Scientist: The target is UPF0225 protein D779_2394 from Pseudomonadota: MPEPCPCGSGRPYPECCQPHIEGAARPRTAEELMRSRYTAYATHAIAYLSHSWHPDTRPSDLTPDRDLKWIGLKILSTEAGGPDDETGWVAFVARYKIGGRAHRLRERSRFVRHEGRWVYLDGEIEERHR

The starting antibody Fv has heavy (HC) and light (LC) chains, each numbered sequentially: VH: QVQLQESGPGLVKPSETLSLTCTVSGFINPYPKFHWVRQAPGKGLEWLGVIFVGVGTSYNTPFTSRLTISVDTSKNQFSLKLSSVTAADTAVYYCARERDNGLLHWGQGTLVTVSS VL: EIVLTQSPDFQSVTPKEKVTITCRASQSIYSNLHWYQQKPDQSPKLLIKHWSTLVSGIPSRFSGSGSGTDFTLTINSLEAEDAATYYCQQSSILLRTFGQGTKLEIK

All structures and outcomes here are computed, so experiments might show something different.

The first mutant changes HC Gly56 to Asp in CDR-H2. The glycine brushes target Pro59, Asp61, Leu62 and Thr63. Would this bind any differently from the start?

Colleague: Yes, more weakly, by prediction, and no reliable pose emerges. Aspartate probably crowds this target strand, and its charge may repel target Asp61. The start remains the running best.

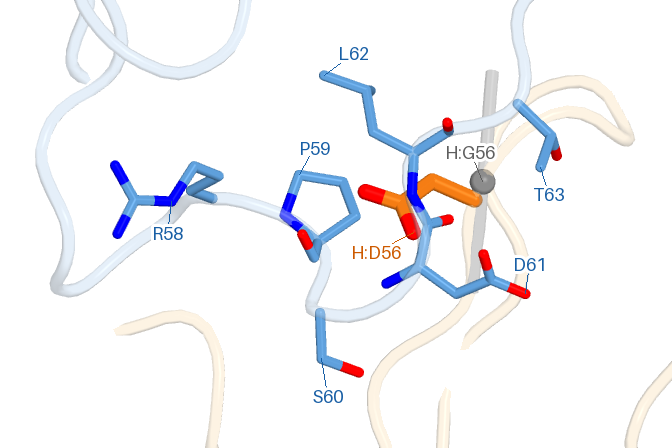
HC Gly56 to Asp beside target Arg58 through Thr63, with the old residue gray, the new orange and the target blue. In every panel, a dashed line is a polar contact in that particular model; only those that persist from model to model count as bonds in the text.

Scientist: HC Ser58, also in CDR-H2, grazes target Pro59 and Ser60. Predict how Ser58 to Arg shifts affinity.

Colleague: Affinity is likely unchanged, so serine stays. Arginine rests against target Ser60 and hydrogen-bonds to it, while HC Thr57 loses a bond to that residue, perhaps an even trade.

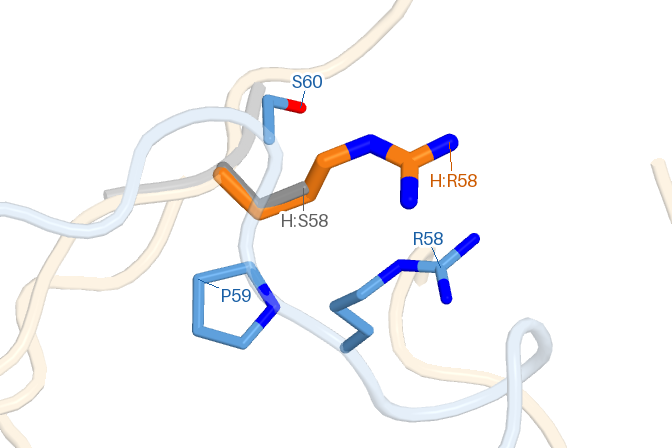
HC Ser58 to Arg, with target Arg58, Pro59 and Ser60.

Scientist: In CDR-H1, HC Pro30 lies against target Tyr96 and Leu105. I'm curious whether Pro30 to Ile holds the target more firmly.

Colleague: No, less firmly in the prediction, with no dependable pose. Isoleucine may fit poorly in the loop as it stands.

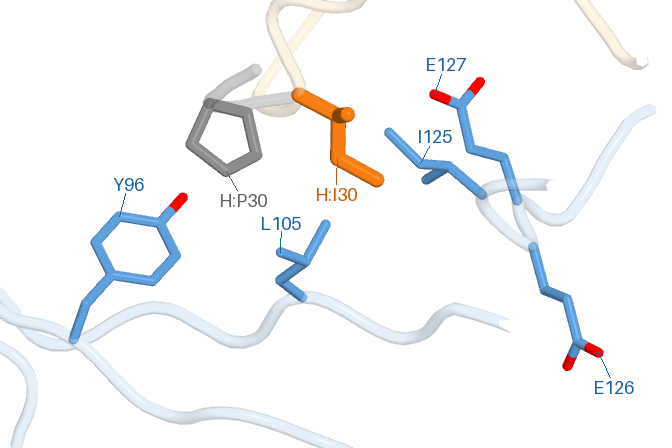
HC Pro30 to Ile, with target Tyr96, Leu105 and Ile125 through Glu127.

Scientist: Neighbouring HC Asn29 contacts target Ile125 and hydrogen-bonds to target Glu127. In which direction does Asn29 to Glu push binding?

Colleague: Downward, as modelled, and the pose becomes uncertain. Swapping a hydrogen-bond donor for an acid plausibly repels that glutamate.

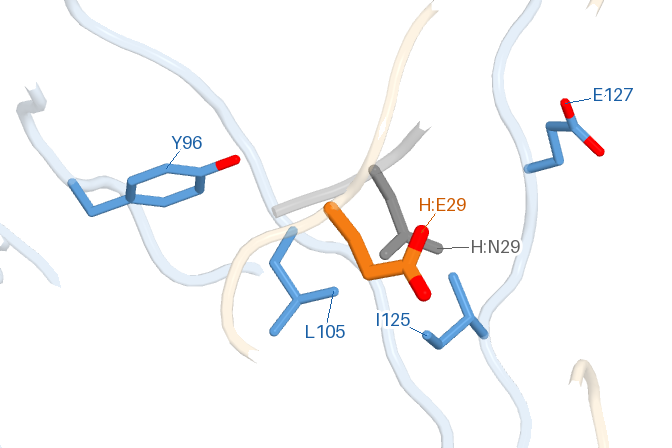
HC Asn29 to Glu, with target Tyr96, Leu105, Ile125 and Glu127.

Scientist: HC Tyr31, in the same loop, presses against target Leu68, Trp70 and Leu105. Would Tyr31 to Gly bind any differently?

Colleague: Yes, it is predicted to bind far more strongly and becomes the running best. Glycine only skims target Leu105 and Ile125, but HC Pro30 now reaches target Leu68. Despite its contacts, the bulky ring may have kept the loop from settling.

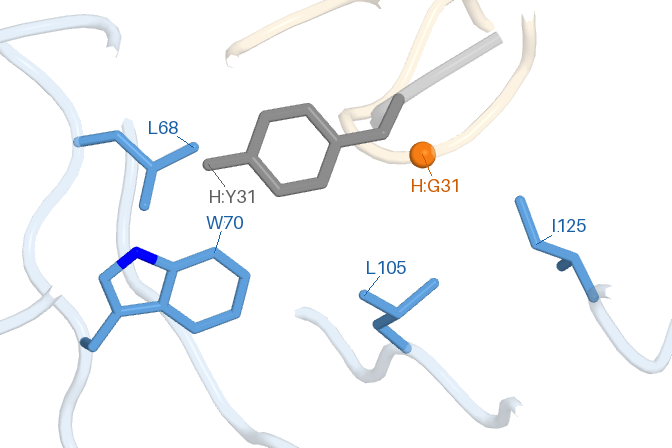
HC Tyr31 to Gly, with target Leu68, Trp70, Leu105 and Ile125.

Scientist: LC Val55, in CDR-L2, has no consistent target contact. Predict how Val55 to Glu shifts affinity.

Colleague: In neither direction, most likely, so valine stays. Glutamate also makes no lasting contact, which may explain the tolerance, although HC Phe52 loses its packing against target Pro59.

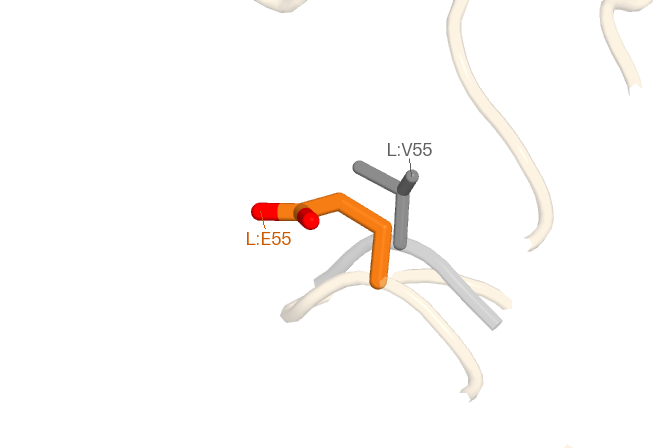
LC Val55 to Glu, with no target residue near enough to draw.

Scientist: HC Pro32, in CDR-H1, lightly touches target Ile125. Does Pro32 to Glu leave the target bound more firmly?

Colleague: Yes, far more firmly by prediction, and the replacement is kept. Glutamate makes similarly light contact, HC Asn29 gains packing against target Ile125, and LC Leu94 loses it against target Pro59. These shifts hardly explain so large a gain; removing proline may free the backbone.

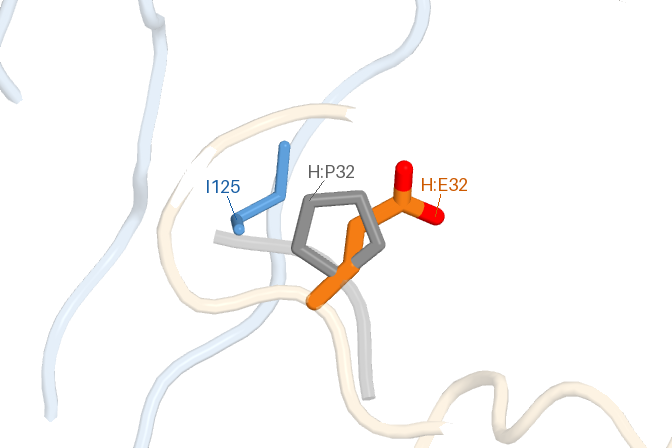
HC Pro32 to Glu, with target Ile125.

Scientist: HC Ser58 now hydrogen-bonds to the backbone of target Ser60. Which way does Ser58 to Val push binding?

Colleague: Sharply downward, as computed. Valine leans on target Pro59 and HC Val55 meets target Tyr41, but the hydrogen bond disappears. Since the tolerated arginine also bonded to target Ser60, a polar link seems important here.

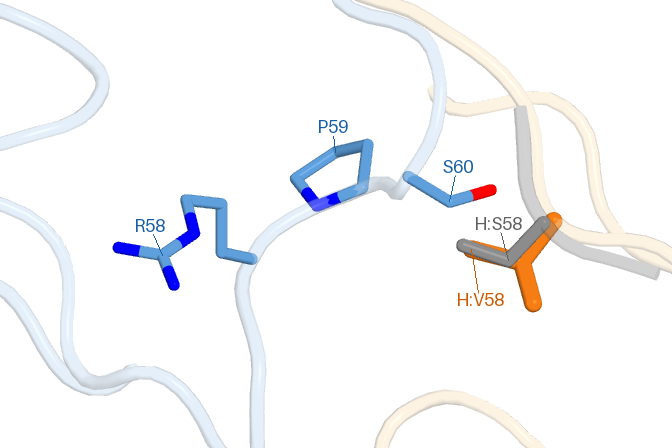
HC Ser58 to Val, with target Arg58, Pro59 and Ser60.

Scientist: HC Gly56 still skims target Pro59 and Asp61 through Thr63. Would Gly56 to Ser bind differently from the running best?

Colleague: Yes, far more weakly in the prediction, without a trustworthy pose. Small, neutral serine loses ground as aspartate did, suggesting a need for glycine's size or backbone flexibility.

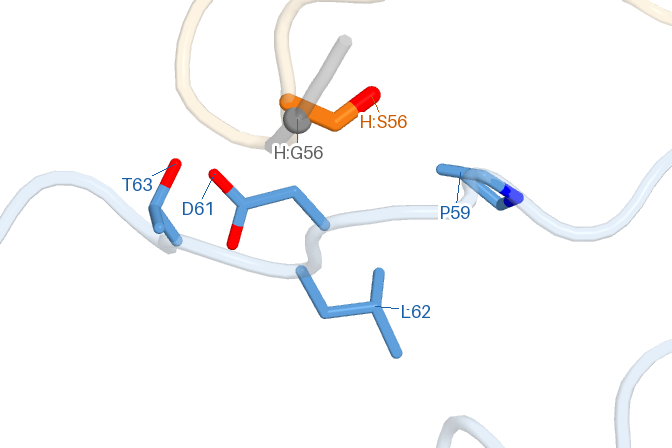
HC Gly56 to Ser, with target Pro59, Asp61, Leu62 and Thr63.

Scientist: In CDR-L3, LC Leu94 contacts target Thr57 and shares a backbone hydrogen bond with target Asp56. Predict how Leu94 to Val shifts affinity.

Colleague: Upward; affinity likely rises, making this the running best. Valine keeps both contacts. HC Val55 gains packing against target Tyr41, while HC Arg99 loses its salt bridge to target Glu127. Beta-branched valine may favor the extended backbone, though the contacts give no clear cause.

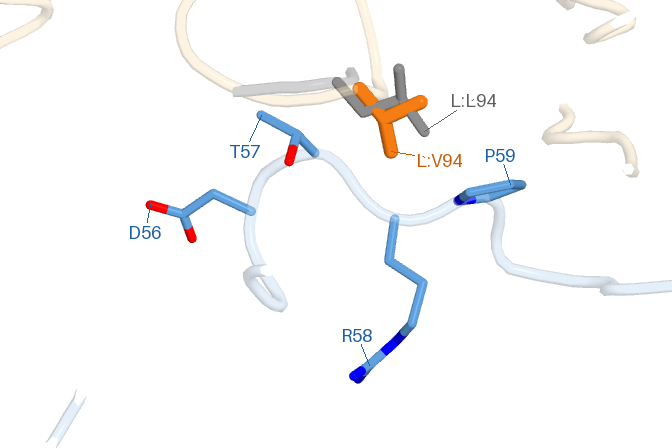
LC Leu94 to Val, with target Asp56 through Pro59.

Scientist: In CDR-H3, HC Asp100 bonds through its backbone to target Glu124, bringing like charges close. I wonder whether Asp100 to Ser grips more firmly.

Colleague: No, about as firmly, as modelled, so aspartate stays. Serine keeps that bond, adds another to the same glutamate and removes the repulsion, while HC Arg99 regains its salt bridge. Such polar gains may barely repay the cost of displacing water.

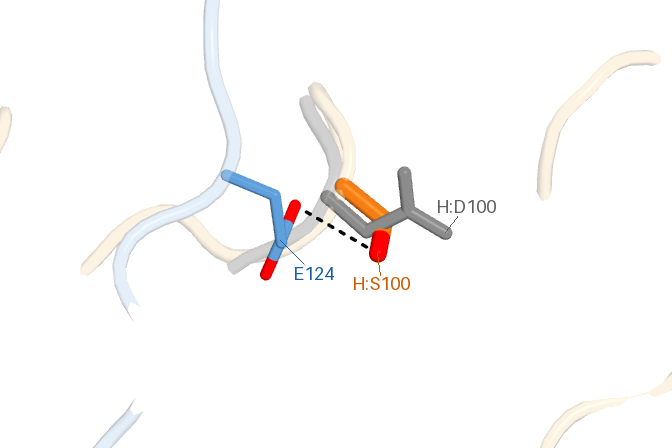
HC Asp100 to Ser, with target Glu124.

Scientist: HC Val55, in CDR-H2, sits against target Tyr41 and Trp53 and pairs backbones with target Thr63. Where does Val55 to Ile push binding?

Colleague: Nowhere; predicted binding stays put, and valine remains. Isoleucine preserves those contacts, and the HC Arg99 salt bridge returns. The aromatic patch apparently accepts either branched hydrophobe.

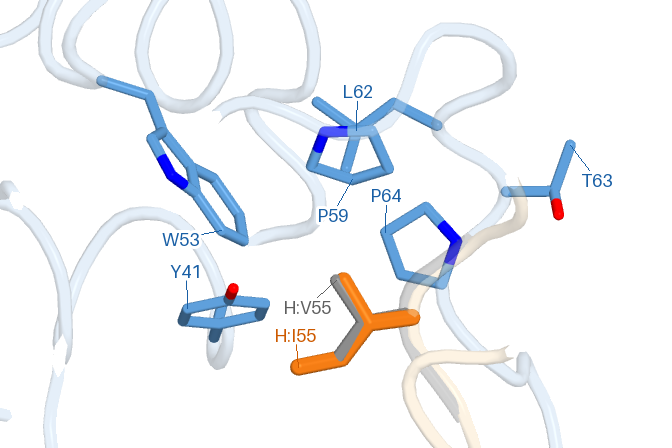
HC Val55 to Ile, with target residues including Tyr41, Trp53 and Thr63.

Scientist: HC Ile28, in CDR-H1, makes no persistent target contact. Would Ile28 to Val bind any differently?

Colleague: No, essentially no difference is predicted, so isoleucine stays. Valine is likewise disengaged, probably making the lost methyl group unimportant. Target Glu127 gains both the HC Arg99 salt bridge and a nearby like charge, HC Glu32.

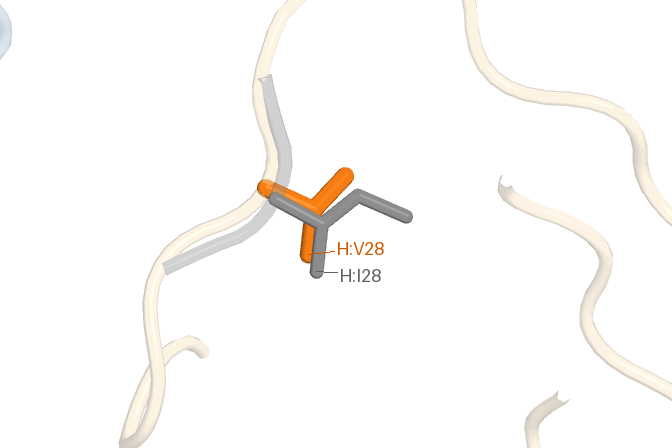
HC Ile28 to Val, with no target residue near enough to draw.

Scientist: HC Asn101, in CDR-H3, grazes target Asp122 and Glu124. Predict how Asn101 to Ser shifts affinity.

Colleague: Neither way; affinity is likely unchanged, and asparagine remains. Serine brushes only target Glu124, and the HC Arg99 salt bridge reappears. This position seems to contribute little.

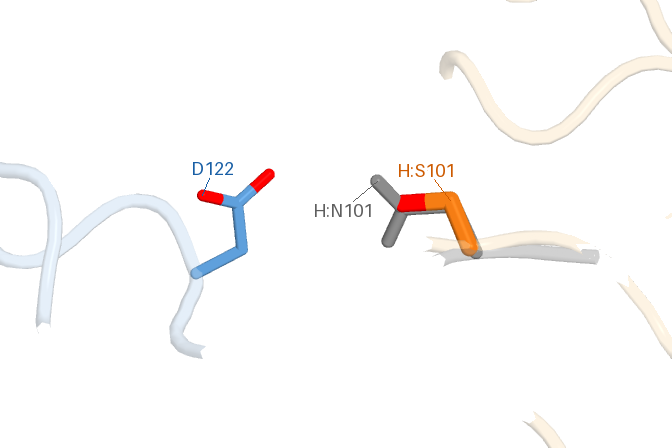
HC Asn101 to Ser, with target Asp122.

Scientist: HC Pro30 now nestles against target Leu68, Trp70 and Tyr96. I'm curious whether Pro30 to Val binds more firmly.

Colleague: No, just as firmly by prediction, so proline stays. Valine keeps that packing. Its backbone and HC Asn29 both hydrogen-bond to target Tyr96, while the asparagine loses packing against target Ile125. Isoleucine may have fared worse because it is larger, or because the loop then held Tyr31 and Pro32.

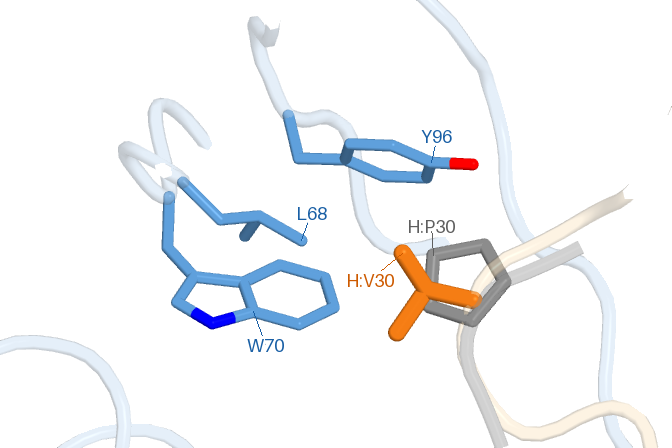
HC Pro30 to Val, with target Leu68, Trp70 and Tyr96.

Scientist: Which design ranks highest overall?

Colleague: The one combining HC Tyr31 to Gly, HC Pro32 to Glu and LC Leu94 to Val, predicted to bind far better than the start: VH: QVQLQESGPGLVKPSETLSLTCTVSGFINPGEKFHWVRQAPGKGLEWLGVIFVGVGTSYNTPFTSRLTISVDTSKNQFSLKLSSVTAADTAVYYCARERDNGLLHWGQGTLVTVSS VL: EIVLTQSPDFQSVTPKEKVTITCRASQSIYSNLHWYQQKPDQSPKLLIKHWSTLVSGIPSRFSGSGSGTDFTLTINSLEAEDAATYYCQQSSIVLRTFGQGTKLEIK

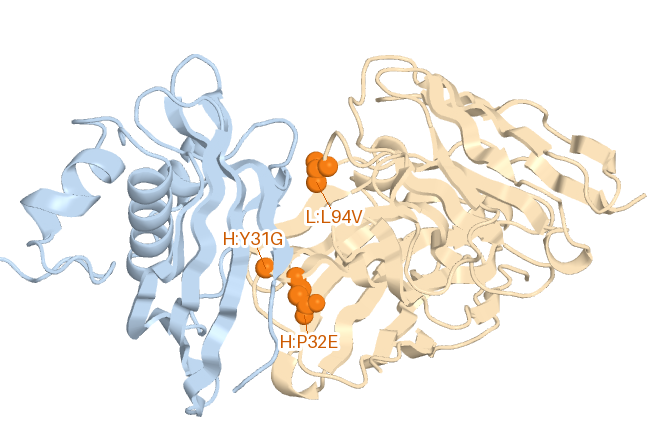
The final complex, with the target pale blue, the binder pale orange and the changed side chains as orange spheres.

Scientist: What does this target want from a binder?

Colleague: The predictions favor CDR-H2 pairing its backbone along target Ser60 through Asp65, with glycine at HC 56, a branched hydrophobe at HC 55 against target Tyr41 and Trp53, and a hydrogen-bonding side chain at HC 58. In CDR-H1 they favor compact, nonpolar proline or valine at HC 30 against target Leu68, Trp70 and Tyr96, followed by glycine over tyrosine and glutamate over proline. At LC 94, whose backbone bonds to target Asp56, they prefer valine to leucine.

They argue against adding a side chain at HC 56, valine at HC 58 and, at least in the starting loop, glutamate at HC 29 or isoleucine at HC 30. Extra polar contacts from CDR-H3 bring no evident gain in predicted affinity.